# Antibody Fv mutations against ribosomal protein uL22

The site on large ribosomal subunit protein uL22 of Chlamydia trachomatis serovar L2 posed a problem of mixed chemistry. Hydrophobic side chains lay among charged ones on its strands, alongside both chain ends, so a binder had to cover nonpolar surface without leaving buried polar groups unpaired. All structures and binding effects described here were computed by a prediction model, not measured in a laboratory.

Target sequence: MFKATARYIRVQPRKARLAAGLMRNRSVVEAQQQLSFSQMKAGRCLKKVLDSAIANAESNENIKRENLCVLEVRVDAGPMFKRMKSKSRGGRAPILKRTSHLTVIVGERGQ

Starting Fv: VH: QVQLVQSGAEVKKPGASVKVSCKAFGYNFLSYRIHWVRQAPGQGLEWVGWISPKYDVTNYAQKFQGRVTMTRDTSISTAYMELSRLRSDDTAVYYCARFHYSKDPRAIWGQGTMVTVSS VL: DIQMTQSPSSVSASVGDRVTIACRASESIDSGLNWYQQRPGKAPQLLIYAASTLASGVPSRFSGSGSGTDFTLTINSLQPEDFATYYCQQTFSLTTTFGGGTKLEIK

Predicted structure:
């Protein structure tokens, strides 16, 4: 079983959870395809995490990608960050940026 | 020697819960999922679910969603299956198992735990 | 979930006979198919994995074949110890499933 985590990702937890649904209970090949078709930033972020977990399995255990499945995907809420954004009228307004912690666990079929 | 050792037989009334234990010996408990499979008298094998001991990840058969809970205690290399709201048709032998995988083709089954649900 | 249909449900045969047991998956499982033998009162024991690979210590009279959806277990020249129940299991998905079993009885 191989885990990859990305912390403090500038993606809302709600949007990340939607993209996570595309990959649950799928082979890693199917999950990569589903995330690649997603137009969401969260899909691209999750695909990077998935690719890292796959790479760990392939290099450390020499497990063929075809034999890997997504065991678990977790989305945890991270901190919010305040940013000051310039307005078109020259003023400044605070905006809140939500973050997420993304975790993907992969494992071998039949395990 | 690699083995799985289960807790003893249980007799329960309808509506009660049962918790069966499965202790692992001779291998790295964290490295493999533990599956639970049951067999009613004279019937076939029915998969209940699995737990990943390392990450505490579970996956349950749809039939058991909401009634089964799988847990583990990594300090004693032990997995648990709890089945609630027992019915007479839950009477079965409950096995824990570690199935084969590419680096170790052996399937390791516990000895089974008889759970009898009767009025 | 992937449904596994096993046939026949029972077989009567004599020592020395050849027996073939079939297992069909509701969708392709490639070669992700195991065969188990279960004696009365005992836990199942692995006979064959990856559709056709004999487990360690299993006699060569056992063989498995198939891929995709259709699989067979063949026992050549039955021995007295072969009278048991046989199960197929798909391991292709995370939600592994078993066939209904085939009881092999002495004639």
């Amino acid at each position: 079983m191989f885990k990859a985590t990305a912390r403090y990702i500038r993606v809302q937890p709600r949007k990340a959870r939607l993209a996570a649904g595309l990959m649950r209970n799928r082979s890693v090949v199917e999950a990569q395809q589903q995330l690649s078709f997603s137009q969401m930033k969260a899909g691209r972020c999750l695909k990077k995490v998935l690719d890292s977990a796959i790479a760990n399995a392939e290099s450390n255990e020499n497990i063929k990608r075809e034999n890997l499945c997504v065991l678990e995907v977790r989305v945890d809420a991270g901190p919010m960050f305040k940013r000051m954004k310039s307005k078109s009228r020259g003023g400044r307004a605070p905006i809140l940026k939500r973050t997420s912690h993304l975790t993907v666990i992969v494992g071998e079929r039949g395990q | 020697q690699v083995q799985l050792v289960q807790s003893g037989a249980e007799v329960k009334k309808p509506g009660a819960s049962v918790k069966v234990s499965c202790k692992a010996f001779g291998y790295n408990f964290l490295s493999y999922r533990i599956h639970w499979v049951r067999q009613a008298p004279g019937q076939g094998l029915e998969w209940v679910g699995w737990i990943s001991p390392k990450y505490d990840v579970t996956n349950y058969a749809q039939k058991f969603q909401g009634r089964v809970t799988m847990t583990r205690d990594t300090s004693i290399s032990t997995a648990y299956m709890e089945l609630s709201r027992l019915r007479s048709d839950d009477t079965a032998v409950y096995y824990c198992a570690r199935f084969h995988y590419s680096k170790d083709p052996r399937a390791i089954w516990g000895q089974g735990t008889m759970v009898t649900v009767s009025s | 979930d992937i449904q596994m249909t096993q046939s026949p449900s029972s077989v009567s045969a004599s020592v020395g006979d050849r027996v073939t047991i079939a297992c069909r998956a509701s969708e392709s499982i490639d070669s992700g198919l195991n065969w188990y033998q279960q004696r009365p009162g005992k836990a199942p024991q692995l006979l064959i994995y990856a559709a056709s690979t004999l487990a360690s210590g299993v006699p060569s009279r056992f063989s498995g074949s198939g891929s995709g959806t259709d699989f067979t277990l063949t026992i050549n020249s039955l021995q007295p110890e072969d009278f048991a129940t046989y199960y197929c299991q798909q391991t292709f998905s995370l939600t592994t499933t078993f066939g209904g079993g085939t009881k092999l009885e002495i004639k």

HC and LC denote the binder's heavy and light chains, and numbering is sequential along each chain.

## HC Phe99Val

The starting design could not be placed reliably on the target, so the partners of HC Phe99 in CDR-H3 were unknown. The valine variant was predicted to bind worse and was dropped. Its placement was also uncertain, leaving the loss unexplained.

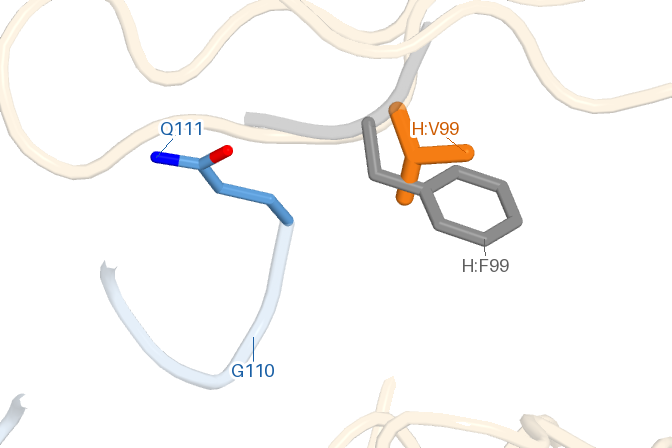
HC Phe99Val is shown near target Gly110 and Gln111, with the old side chain gray, the new one orange and target residues blue. The close-ups each come from a single predicted structure, whose polar contacts are dashed; the description keeps to bonds found in a majority of the models.

## HC Arg33Tyr/Ala107Val and LC Ser31Asp

This candidate changed CDR-H1, CDR-H3 and CDR-L1 at residues with no assignable contacts. The model expected binding to fall, and the start remained the baseline. No dependable structure emerged to show which mutation was responsible.

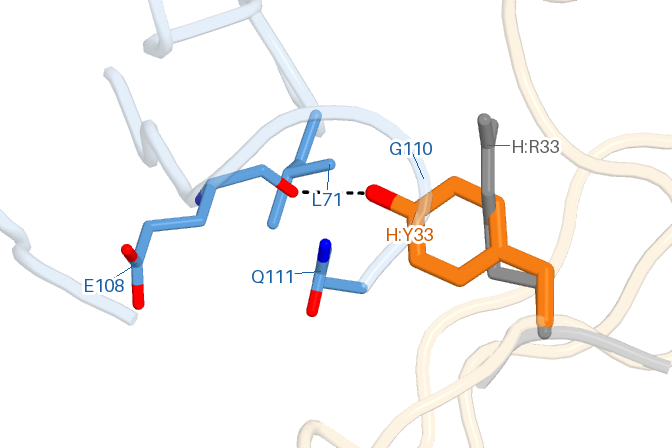
HC Arg33Tyr is shown with target Leu71, Glu108, Gly110 and Gln111, the old binder overlaid on the new pose.

## HC His100Tyr/Tyr101Ser

Two adjacent CDR-H3 residues, their partners likewise unknown, changed together. Predicted engagement intensified, and the candidate became the baseline. The complex was now well defined: HC Tyr100 grazed target Gly110 and Gln111, while HC Ser101 rested against Gln111. Moving the tyrosine may have helped the loop accommodate the target's C-terminus.

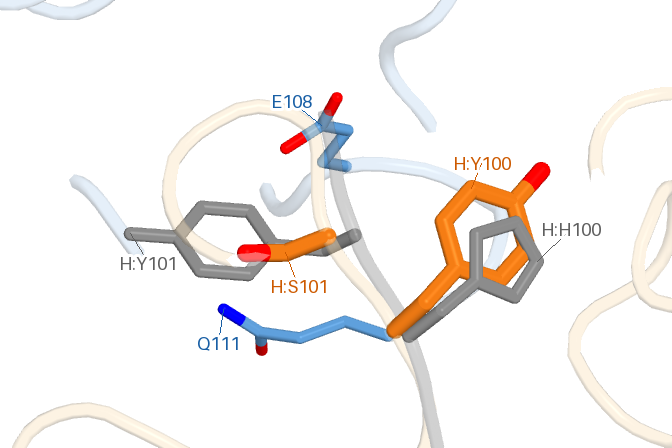
HC His100Tyr/Tyr101Ser is shown with target Glu108 and Gln111.

## HC Val57His

Histidine replaced HC Val57, which lay against target Glu72 from CDR-H2. The candidate was expected to bind far less avidly than the baseline and was set aside. The model no longer settled on a placement, possibly because the larger, polar ring fitted poorly against the target strand.

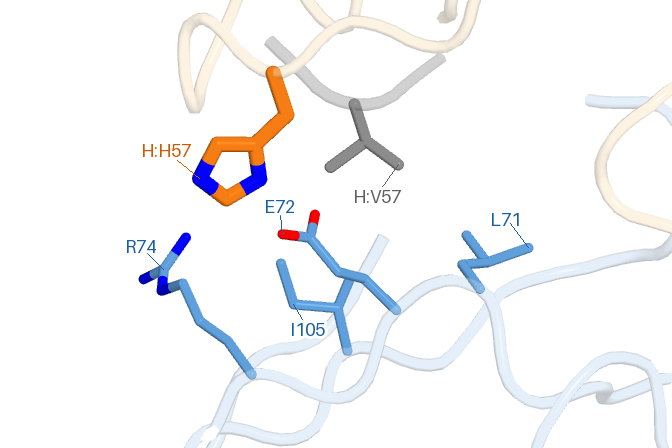
HC Val57His is shown with target Leu71, Glu72, Arg74 and Ile105.

## HC Ser52Leu/Val57Asn and LC Leu94Met

In the baseline, HC Ser52 touched target Met1, HC Val57 met target Glu72, and LC Leu94 in CDR-L3 covered target Cys69 and Leu71. Per the model, replacing all three lowered affinity sharply, so the baseline stood. No reliable complex remained. Crowding at HC 52, polarity at HC 57 or a more flexible side chain at LC 94 could each have contributed.

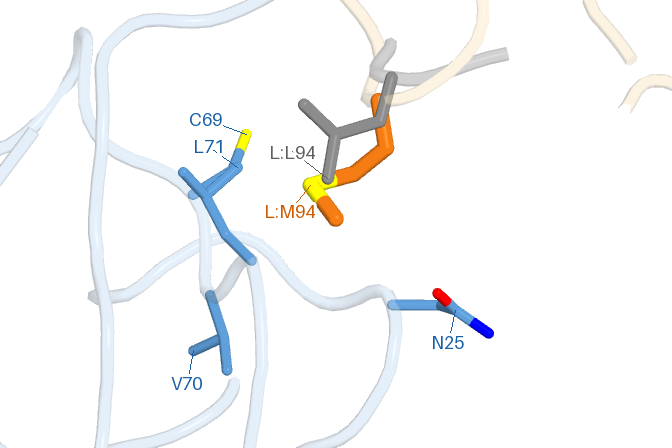
LC Leu94Met is shown with target Asn25, Cys69, Val70 and Leu71.

## HC Ser52Ala

This mutation removed only the hydroxyl from the CDR-H2 serine beside target Met1. The variant was predicted to bind far better and was kept. HC Ala52 still touched Met1, HC Lys54 joined it there, and HC Tyr100 gained a hydrogen bond between its backbone and that of target Gln111. A methyl group probably suited the methionine better, sparing the cost of stripping water from a hydroxyl.

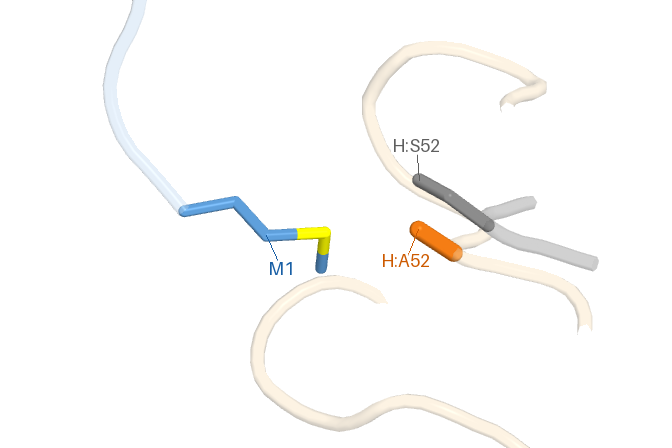
HC Ser52Ala is shown with target Met1.

## HC Tyr100Leu/Pro105Lys and LC Thr96Val

HC Tyr100 held that backbone bond to target Gln111, whereas HC Pro105 in CDR-H3 and LC Thr96 in CDR-L3 had no consistent partners. The model expected binding to rise, and all three mutations were carried forward.

HC Leu100 only brushed target Gly110 and Gln111, and the other new residues made no lasting contact. HC Val57 gained packing against target Leu71, while HC Lys103 lost its packing against target Glu61. These mixed changes did not explain the improvement.

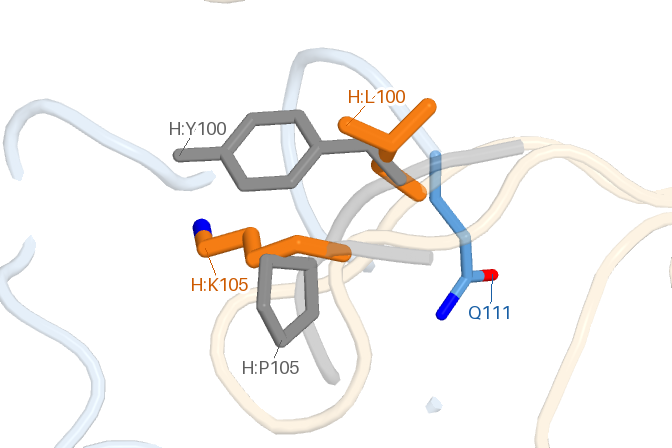
HC Tyr100Leu/Pro105Lys is shown with target Gln111.

## HC Leu30Thr/Pro53Gln

HC Leu30 in CDR-H1 and HC Pro53 in CDR-H2 both skimmed target Met1. With polar replacements, predicted engagement remained about steady, and the baseline was retained. The new residues were just as peripheral, which may explain the tolerance, although HC Arg33 lost its backbone bond to target Gln111 and HC Val57 lost its contact with target Leu71.

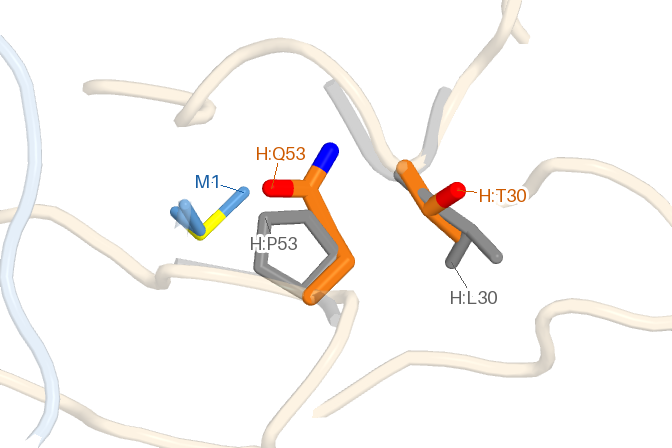
HC Leu30Thr/Pro53Gln is shown with target Met1.

## HC Lys54Asn/Ser102Tyr and LC Phe92Tyr

HC Lys54 lay against target Met1, HC Ser102 in CDR-H3 hydrogen-bonded to target Glu108 through backbone and side chain, and LC Phe92 in CDR-L3 held target Arg109. The candidate was expected to bind less avidly and was not kept.

HC Asn54 added a hydrogen bond to the Met1 backbone, and LC Tyr92 preserved the Arg109 contacts. HC Tyr102 reached target Glu61 and Ile63 but gave up the side-chain bond to Glu108, while HC Val57 slipped off target Leu71. Those losses may have outweighed the added contacts.

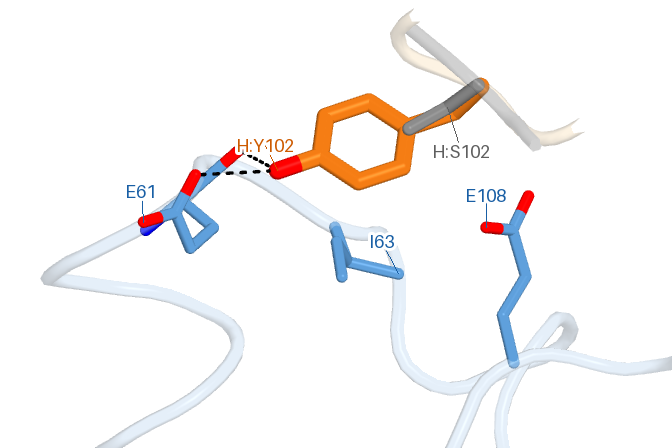
HC Ser102Tyr is shown with target Glu61, Ile63 and Glu108.

## HC Arg33Tyr/Ala52Ile/Tyr55Asn

HC Arg33 hydrogen-bonded to the backbones of target Glu108 and Gln111, and HC Ala52 touched target Met1. HC Tyr55 in CDR-H2 spread over target Met1, Phe2, Lys3 and Ile105. Per the model, these mutations greatly lowered affinity, and they were discarded. The binder had no trustworthy placement, plausibly because its hold on both target ends was disturbed at once.

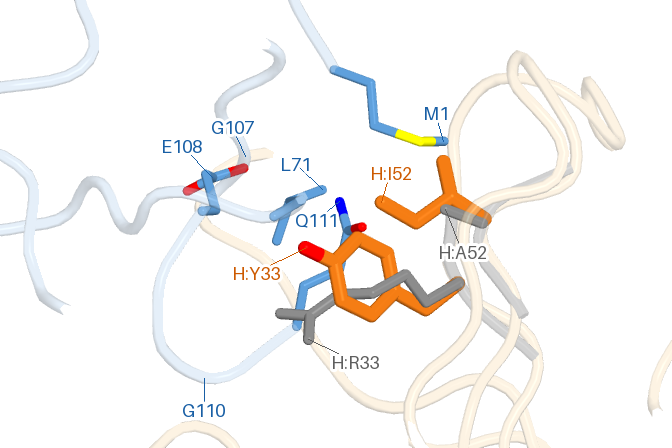
HC Arg33Tyr/Ala52Ile is shown overlaid on the earlier design's pose, near target Met1, Leu71, Glu108 and Gln111.

## HC Arg33Gln/Leu100Gln

Glutamine replaced both HC Arg33, bonded to the target's C-terminal backbone, and HC Leu100, at the fringe of that tail. The variant was predicted to bind far worse and was dropped.

HC Gln33 merely grazed target Leu71 and Gly110, and HC Gln100 had no stable partner. HC Ser31, Tyr32 and His35 all lost interactions with target Gln111. Arginine's reach and hydrogen-bond donors probably organized this network, though its mutation was not tested alone.

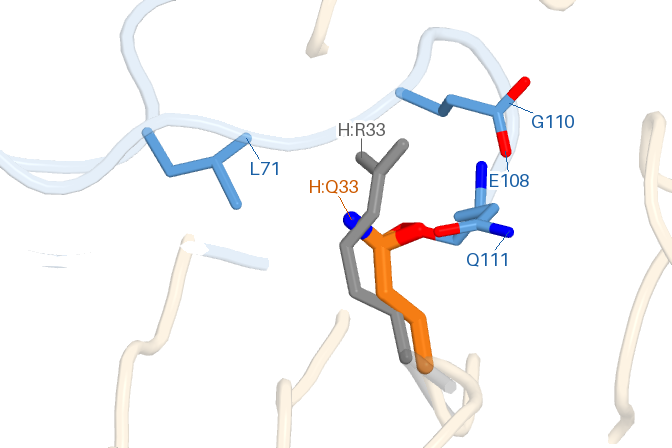
HC Arg33Gln is shown with target Leu71, Glu108, Gly110 and Gln111.

## HC Tyr32Thr

HC Tyr32 in CDR-H1 leaned against target Gln111. With threonine there, the model expected binding to hold, and the baseline was unchanged. HC Thr32 kept the contact, suggesting that the ring was dispensable. HC Leu100 gained a backbone bond to Gln111 as HC Arg33 lost one, among other small adjustments.

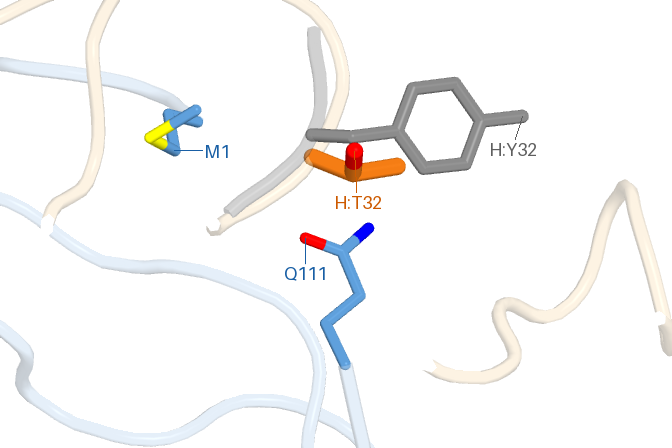
HC Tyr32Thr is shown with target Met1 and Gln111.

## HC Ser101Tyr

This candidate restored the starting tyrosine where HC Ser101 lightly touched target Glu108 and Gln111. Predicted engagement faded, so serine stayed. HC Tyr101 packed against and hydrogen-bonded to Glu108, but HC Ser102 lost its bonds to that residue and HC Lys103 lost its salt bridge to target Glu61. The ring apparently made its contacts at its neighbors' expense.

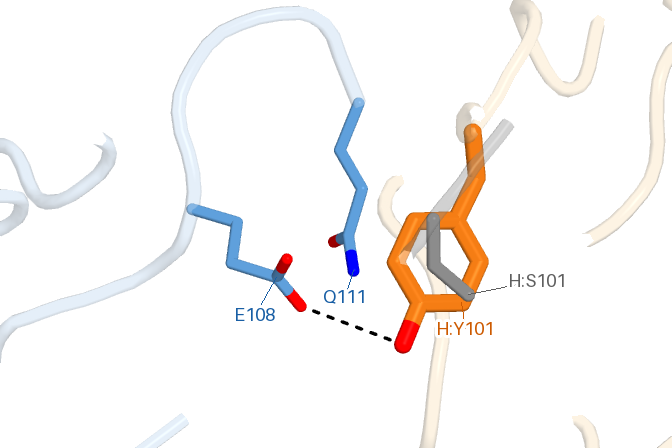
HC Ser101Tyr is shown with target Glu108 and Gln111.

## LC Gly32Trp

Tryptophan replaced LC Gly32, a CDR-L1 residue with no persistent target contact. The candidate was expected to bind more avidly and became the baseline. LC Trp32 lay against target Asn67, Arg109 and Gly110. Its broad indole probably filled vacant space without displacing existing interactions.

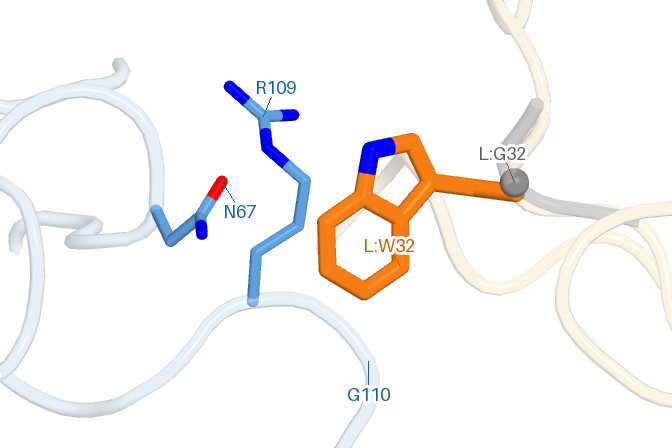
LC Gly32Trp is shown with target Asn67, Arg109 and Gly110.

## HC Phe99Ser/Leu100Gln and LC Trp32Tyr

HC Phe99 pressed on target Gln111, HC Leu100 brushed the same tail, and LC Trp32 covered target Asn67, Arg109 and Gly110. Per the model, the three mutations lowered affinity, and the baseline stood.

LC Tyr32 no longer reached Asn67. HC Ser99 still met Gln111 and HC Gln100 grazed it, but HC Ser31, Tyr32 and Arg33 each lost an interaction there. Either the smaller LC ring or a loosened grip on the tail could have been responsible.

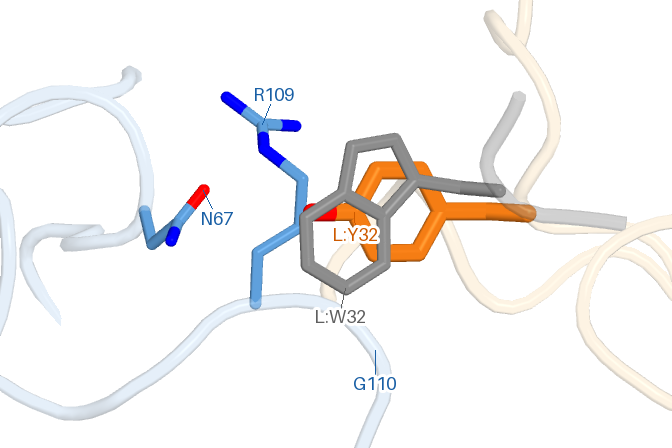
LC Trp32Tyr is shown with target Asn67, Arg109 and Gly110.

## HC Ser52Ala/His100Leu/Tyr101Ser/Pro105Lys and LC Gly32Trp/Thr96Val

The best design overall was the LC Gly32Trp candidate, which carried these mutations relative to the start. It had a confidently modelled interface and was predicted to bind far better than the starting Fv.

Final Fv: VH: QVQLVQSGAEVKKPGASVKVSCKAFGYNFLSYRIHWVRQAPGQGLEWVGWIAPKYDVTNYAQKFQGRVTMTRDTSISTAYMELSRLRSDDTAVYYCARFLSSKDKRAIWGQGTMVTVSS VL: DIQMTQSPSSVSASVGDRVTIACRASESIDSWLNWYQQRPGKAPQLLIYAASTLASGVPSRFSGSGSGTDFTLTINSLQPEDFATYYCQQTFSLTVTFGGGTKLEIK

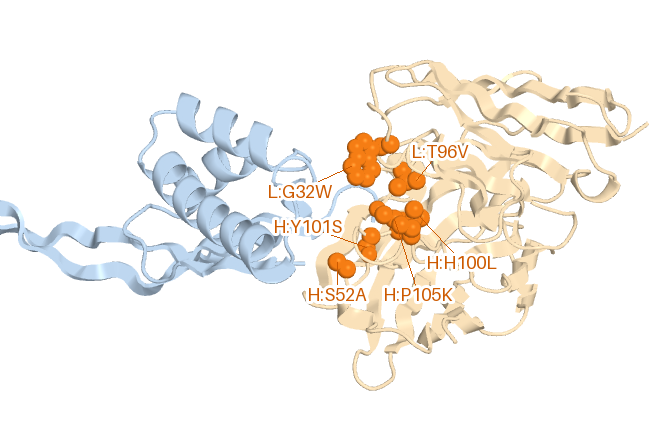
The whole final complex is shown with the target pale blue, the binder pale orange and side chains that differ from the start as orange spheres.

## What the predictions favored

The predictions favored a binder that held both ends of the target. The C-terminal tail took hydrogen bonds from HC Arg33 and His35 and from the backbones of HC Ser31, LC Thr91 and LC Phe92, with aromatic cover from HC Phe99, LC Phe92 and LC Trp32. Small side chains at HC 101 and 102 suited the approach to target Glu108, alongside a positive charge at HC 103 for target Glu61.

At the N-terminus, the model preferred a small nonpolar residue at HC 52 against target Met1, with the broad ring of HC Tyr55 nearby. HC Trp50, HC Val57 and LC Leu94 supplied hydrophobic packing around target Leu71.

Single mutations argued against histidine at HC 57, valine at HC 99 and tyrosine at HC 101. Combined mutations argued, less directly, against bulk at HC 52 or 102, glutamine at HC 100, and replacing HC Arg33 or Tyr55. HC 30, 32 and 53 tolerated the changes tried. Added bulk improved predicted binding where it reached uncovered target surface and left the existing polar contacts intact.